Scientist: A glutamate on one strand of our target, a PD(D/E)XK endonuclease domain-containing protein from Bacteria candidate phyla, faces both acidic and basic side chains of a 65-residue minibinder.

The target is: MNTKEKGDRAIGQAISHYISQNYEVCLPIGDKRSYDLVVEKGGSLKRVQVKFAGYYPNKDQCLVGLRITGGNQSYHYAKKYEKDDFDELFIYTERGAKYQIPWECVKARSEISIENKKYDEYKISQDTKVVNWGRL

The starting binder is: MIVVEVRRDASREEIARRVLAELARRGLRNYDVLQSDGGRVRAIPRNVPWSDWEARFFEVEVRRR

The two are predicted to dock like this:
Amino acid sequence: MNTKEKGDRAIGQAISHYISQNYEVCLPIGDKRSYDLVVEKGGSLKRVQVKFAGYYPNKDQCLVGLRITGGNQSYHYAKKYEKDDFDELFIYTERGAKYQIPWECVKARSEISIENKKYDEYKISQDTKVVNWGRL
Amino acid sequence: MIVVEVRRDASREEIARRVLAELARRGLRNYDVLQSDGGRVRAIPRNVPWSDWEARFFEVEVRRR
Repeated sequence: MNTKEKGDRAIGQAISHYISQNYEVCLPIGDKRSYDLVVEKGGSLKRVQVKFAGYYPNKDQCLVGLRITGGNQSYHYAKKYEKDDFDELFIYTERGAKYQIPWECVKARSEISIENKKYDEYKISQDTKVVNWGRL
Repeated sequence: MIVVEVRRDASREEIARRVLAELARRGLRNYDVLQSDGGRVRAIPRNVPWSDWEARFFEVEVRRR
């Protein structure tokens, strides 16, 4: 599965989640922004950045980068997200875990190792399809 | 409220351009245009914090002919 397909799956999971929580989901029209979607409930809006956390077998970790989408290496330095770029981070992991994290609660500067104790309180669900019948 | 009139087959991008053009006519810049899963179109200001009482956005009525 390529990077675009993984990102698209994460978007689909985020949309499904926010709709299930009775948010109206709004998608930006046109060029990319520092967020992927806007969700509304009770007149309140949140800009949501959606990330896919790939699994790295050597580290036994799911990692997600906190950099502007596209991983552009032509800049003199990596561009990190700013405080006002979005309000909430939604992470879908290769192992099927889902997290909903207020941006202000993210302490990492450039990368998150998700699926660890630091972020357990923000875990909202686990895909049932990632349960391997032979491994339970 | 913003009202835009578009062709029946107008793309989402054309709708967004017309919304932004109308905002510009009103002297308003730095907006993003959104469409909800229910088809509602909105324009929100860019680079401002959101709250349920401080958000400044426009509902958009799209008229197709």

Does changing binder Arg40 to Pro improve predicted binding?

Colleague: No, it is a large regression. Like every structure and outcome here, that is computed rather than measured. Arg40, in the binder's third strand, forms salt bridges with target Glu24 and Glu40. Proline removes the charge and probably distorts the strand, and no reliable complex emerges.

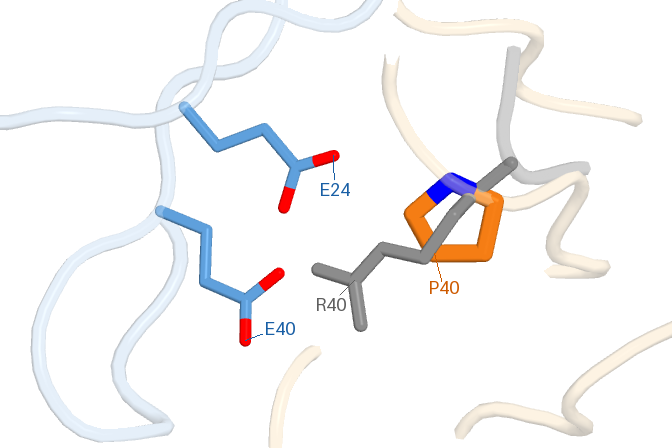
Arg40 to Pro laid onto the earlier pose, with the old side chain gray, the new one orange, and target Glu24 and Glu40 blue. Only one of the repeated predictions is pictured each time, with dashes for its possible hydrogen bonds; only those that persist from model to model count as bonds in the text.

Scientist: Can the Arg42 to Lys mutant out-bind the running best?

Colleague: No, it is predicted to tie. This third-strand position trades a salt bridge with target Glu40 for one with Glu24 and rests against Cys26. Losses elsewhere, including binder Arg40's bridge to target Glu40, may offset any gain.

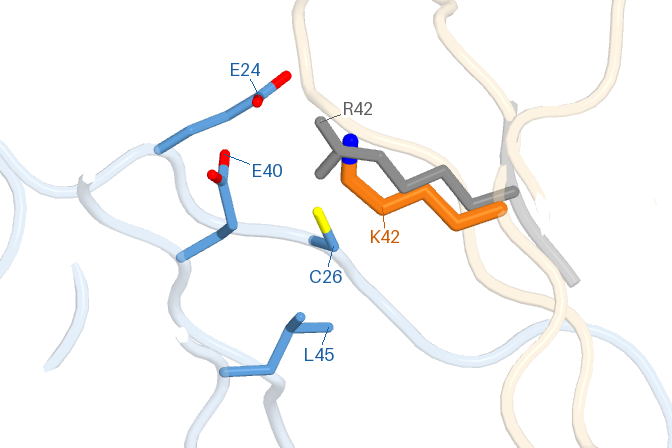
Arg42 to Lys, with target Glu24, Cys26 and Glu40.

Scientist: Tell me whether Asp37 to Leu improves affinity.

Colleague: Yes, predicted affinity improves, making this the running best. The loop position keeps its backbone hydrogen bond to target Val25. Leucine removes a negative charge near target Glu24 and packs against Val25, and either effect could help.

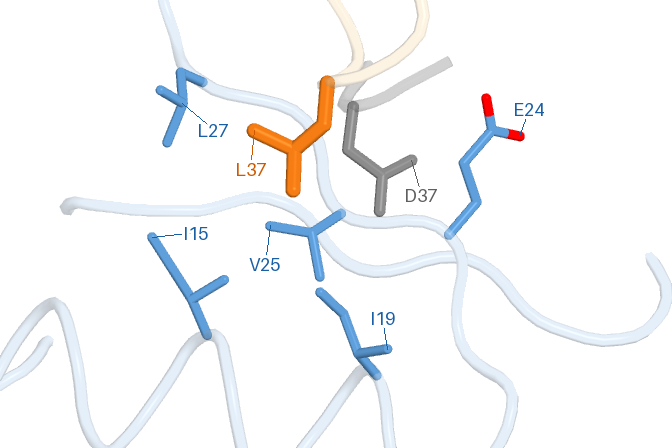
Asp37 to Leu, with target Glu24, Val25 and Leu27.

Scientist: Would Arg12 to Phe, Leu37 to Glu and Trp50 to Leu together make binding worse or better?

Colleague: Far worse in the prediction, with no trustworthy pose. Beforehand, binder Arg12 in the first helix touches target Ile29, Leu37 meets target Val25, and loop residue Trp50 lies against target Lys46 and Asp87. Returning an acid near target Glu24 is a plausible problem, but the changes aren't separated.

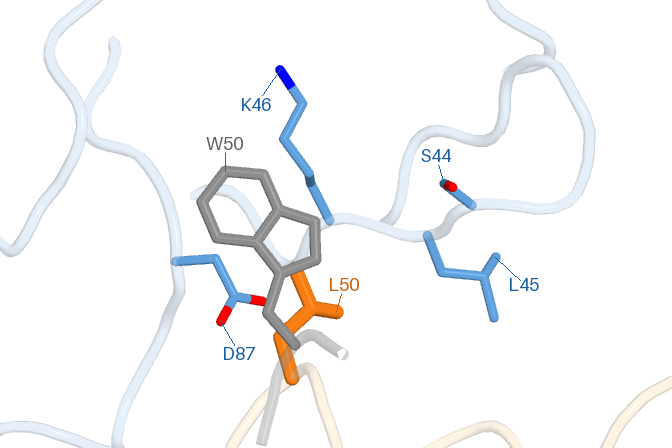
Trp50 to Leu, with target Leu45, Lys46 and Asp87.

Scientist: Is Trp53 to Tyr an improvement?

Colleague: No, modelled binding is neither better nor worse. Either aromatic ring at this loop position rests on target Leu45, so the smaller one seems sufficient.

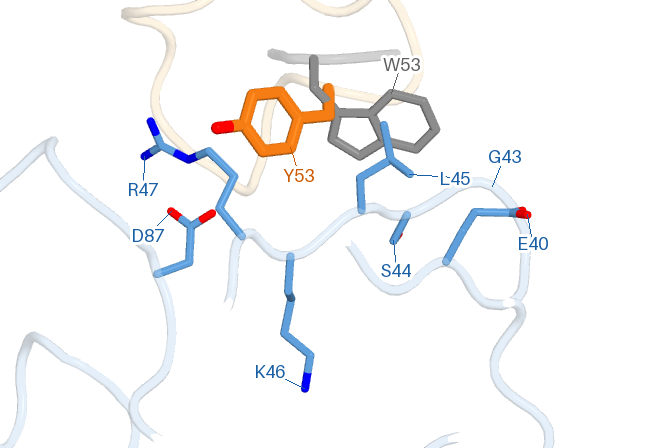
Trp53 to Tyr, with target Leu45 and its neighbors.

Scientist: Can Ser36 to Arg beat the running best?

Colleague: No, its predicted binding falls short. Ser36, in the second strand, hydrogen-bonds to target Glu24. Arginine makes a salt bridge there, but binder Arg40 loses its own, suggesting that the two compete for one carboxylate.

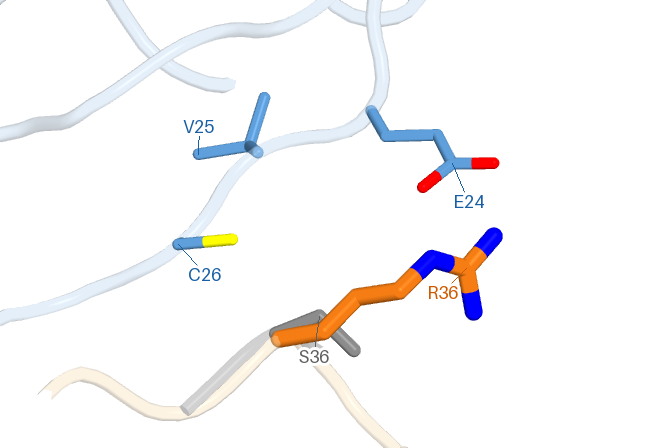
Ser36 to Arg, with target Glu24, Val25 and Cys26.

Scientist: Does affinity improve with Glu13 to Trp, Leu37 to Ser and Arg40 to His?

Colleague: No, predicted affinity drops sharply, and the binder's placement becomes uncertain. Helical Glu13 only grazes target Ile29, whereas Leu37 packs against target Val25 and Arg40 pairs with target Glu24. Losing those latter interactions may matter most, though no single change can be blamed.

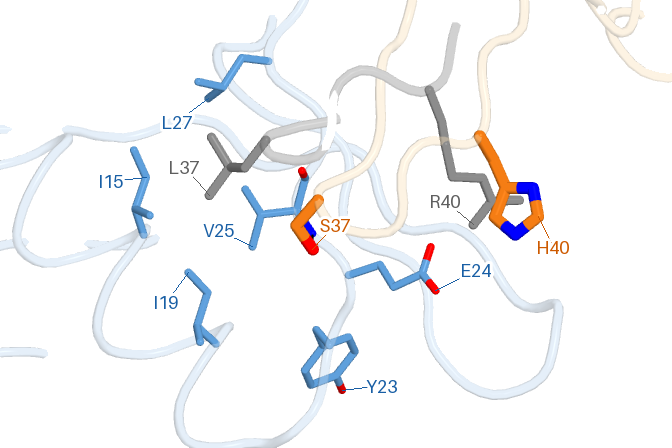
Leu37 to Ser and Arg40 to His, with target Glu24, Val25 and Leu27.

Scientist: Would Trp50 to Leu with Ser51 to Asn be worse or better?

Colleague: Better, as modelled, and both carry forward. Trp50 hydrogen-bonds to the backbone of target Leu45 and touches Lys46 and Asp87; leucine instead makes a nonpolar contact with Leu45. Neither residue at binder position 51 holds a steady contact at this stage. The leucine pairing may explain the gain, but it isn't isolated.

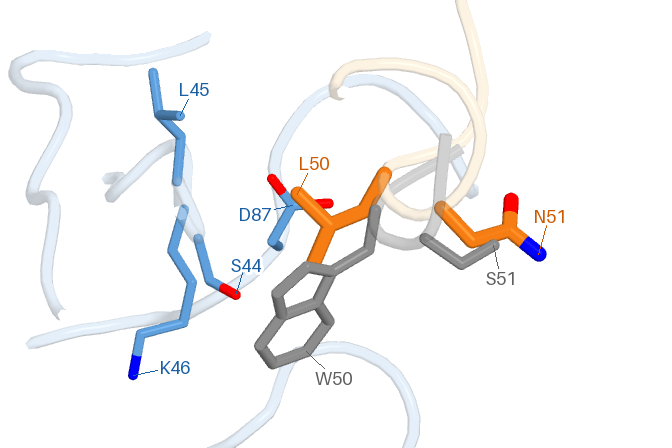
Trp50 to Leu and Ser51 to Asn, with target Ser44, Leu45, Lys46 and Asp87.

Scientist: Does Leu37 to Met improve binding?

Colleague: No, predicted binding is about level. Methionine preserves both the backbone bond and the packing with target Val25, so either hydrophobic side chain appears to serve. Leucine stays.

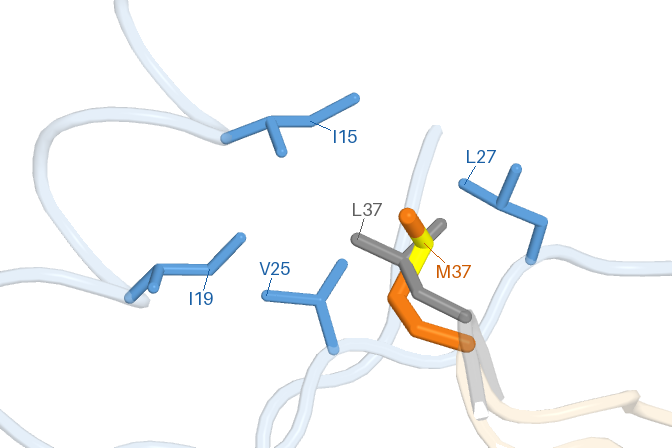
Leu37 to Met, with target Ile15, Ile19, Val25 and Leu27.

Scientist: Can Ser36 to Phe out-bind the running best?

Colleague: No, it is predicted to fall far short, without a dependable pose. Phenylalanine cannot replace serine's hydrogen bond to target Glu24. Taken with the arginine mutant, this suggests the position suits something small and polar.

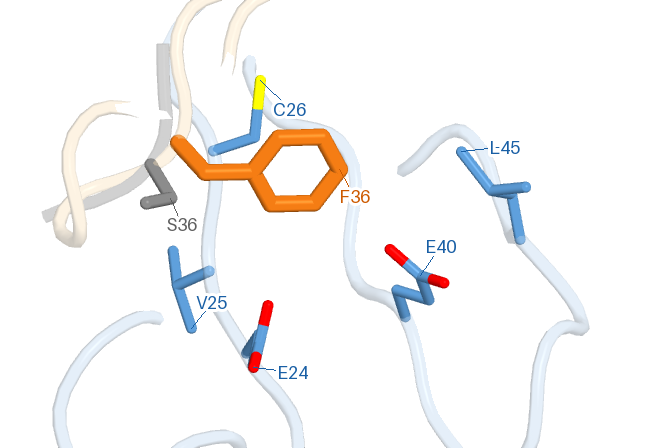
Ser36 to Phe, with target Glu24, Cys26 and Glu40.

Scientist: I'd like to know whether Phe57 to Val raises affinity.

Colleague: No, computed affinity is steady. This loop position loses its packing against target Leu45, while binder Arg40 gains a salt bridge to target Glu40. The ring looks dispensable, though the running best is unchanged.

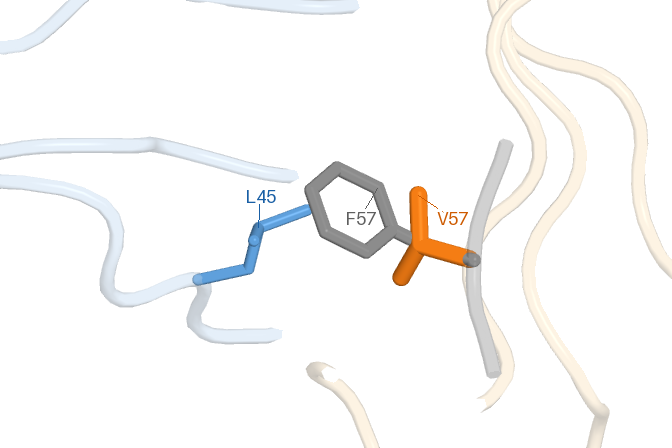
Phe57 to Val, with target Leu45.

Scientist: Would Phe57 to Asn make binding worse or better?

Colleague: Better, by prediction, and it becomes the running best. Asparagine only brushes target Leu45, but binder Pro45 gains a backbone hydrogen bond to target Arg47. Since valine merely ties, removing the ring seems insufficient; perhaps a polar residue lets the loop settle differently.

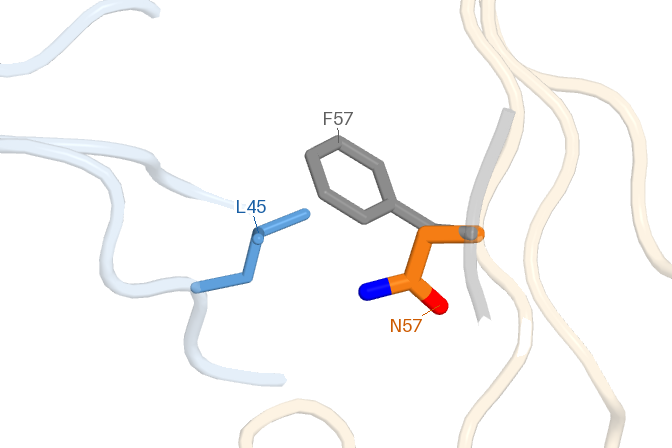
Phe57 to Asn, with target Leu45.

Scientist: Do Ala16 to Ser, Asn47 to Gln and Leu50 to Trp amount to an improvement?

Colleague: No, a predicted regression. Helical Ser16 adds a hydrogen bond to target Ile29's backbone, and binder loop position 47 stays peripheral. Trp50, however, gives up leucine's packing against target Leu45, Lys46 and Arg47, and binder Pro45's hydrogen bond is among the other losses. That fits a preference for leucine at 50 without proving it.

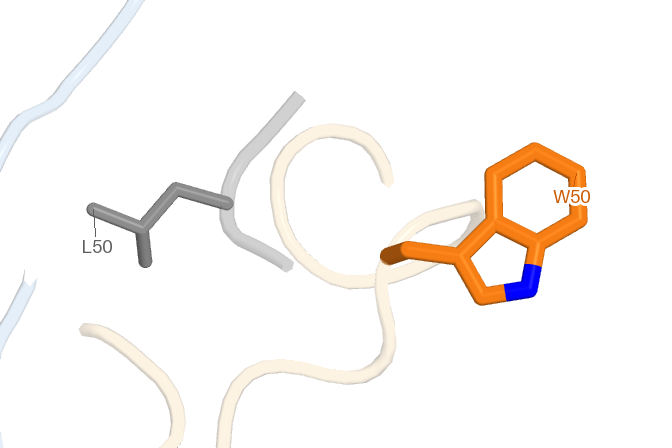
Leu50 to Trp, with the old binder laid onto the new pose and no target residue near enough to draw.

Scientist: Can a mutant with Gly38 to Lys, Arg42 to Leu and Ile44 to Leu out-bind the running best?

Colleague: Yes, it is predicted to, and all three carry forward. Loop residue Lys38 reaches target Glu24, where glycine has no steady contact. In the third strand, Leu42 surrenders salt bridges to target Glu24 and Glu40, while Leu44 turns a glancing contact with target Val38 into packing. Binder Arg40 also gains a bridge to target Glu40. Closer packing and redistributed charge may both contribute, so the credit stays with the group.

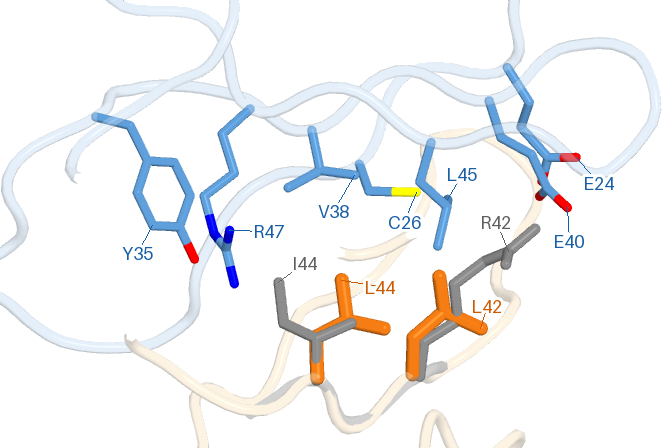
Ile44 to Leu and Arg42 to Leu, with target Glu24, Cys26, Val38 and Glu40.

Scientist: Could you tell me whether Lys38 to Arg improves affinity?

Colleague: No, expected affinity holds steady, so lysine stays. Arginine keeps the packing against target Glu24 and adds a salt bridge. The contacts don't explain why that brings no gain.

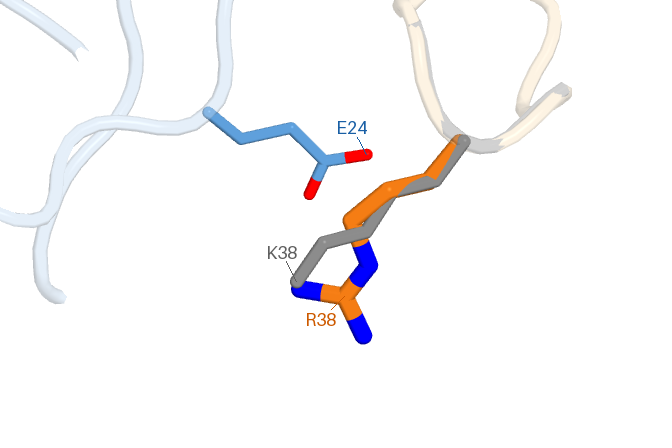
Lys38 to Arg, with target Glu24.

Scientist: Would Leu34 to Glu with Asn51 to Ile be worse or better?

Colleague: Far worse, as computed, with no credible bound arrangement. Leu34, in the second strand, nestles among target Cys26, Leu27, Pro28 and Val38, where burying a charge is probably costly. By now Asn51 hydrogen-bonds to target Ser44 and the Leu45 backbone, which isoleucine's side chain cannot do. Either change could be responsible.

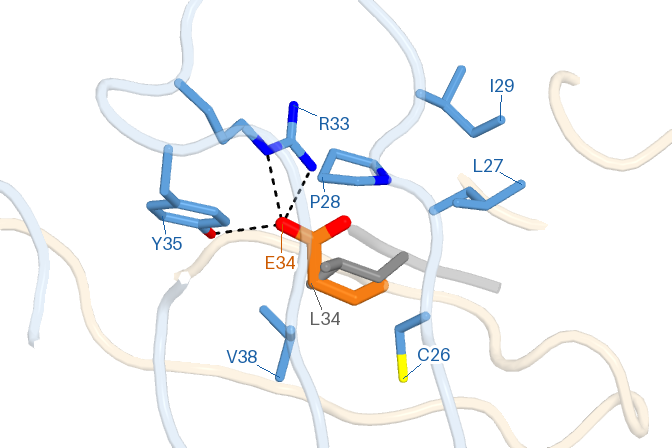
Leu34 to Glu, with target Cys26, Leu27, Pro28 and Val38.

Scientist: Which design is best overall?

Colleague: The one combining Asp37 to Leu, Gly38 to Lys, Arg42 to Leu, Ile44 to Leu, Trp50 to Leu, Ser51 to Asn and Phe57 to Asn. It is predicted to bind far better than the start, with a confidently modelled interface.

Its sequence is: MIVVEVRRDASREEIARRVLAELARRGLRNYDVLQSLKGRVLALPRNVPLNDWEARNFEVEVRRR

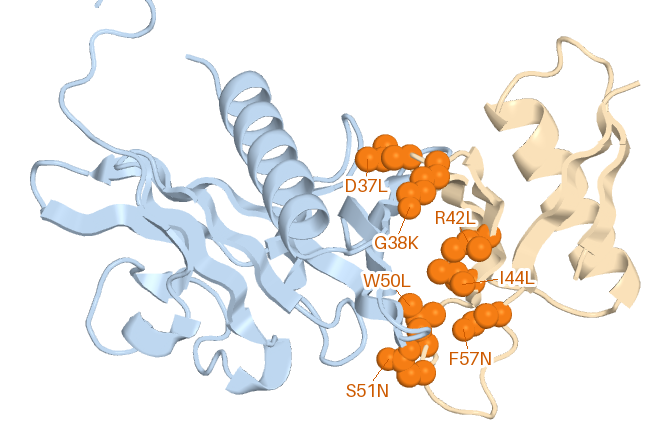
The final complex, with the target pale blue, the binder pale orange, and side chains that differ from the start as orange spheres.

Scientist: What does this target want from a binder?

Colleague: The predictions favor backbone pairing with target Val25, Leu27 and Ile29, supported by hydrophobic binder side chains: Leu34, leucine or methionine at 37, and Leu44. Around that core, binder Asp32 meets target Arg33 and Tyr35, while small, polar Ser36 and basic residues at 38 and 40 surround target Glu24. Binder Leu50 and Asn51 engage the target from Ser44 to Arg47, and asparagine is favored at 57. Support for the choices at 34, 44, 50 and 51 comes from contacts and combined changes, and Asp32 is never varied. The predictions disfavor bulk at 36, an acid at 37, proline at 40 and, probably, a charge at 34.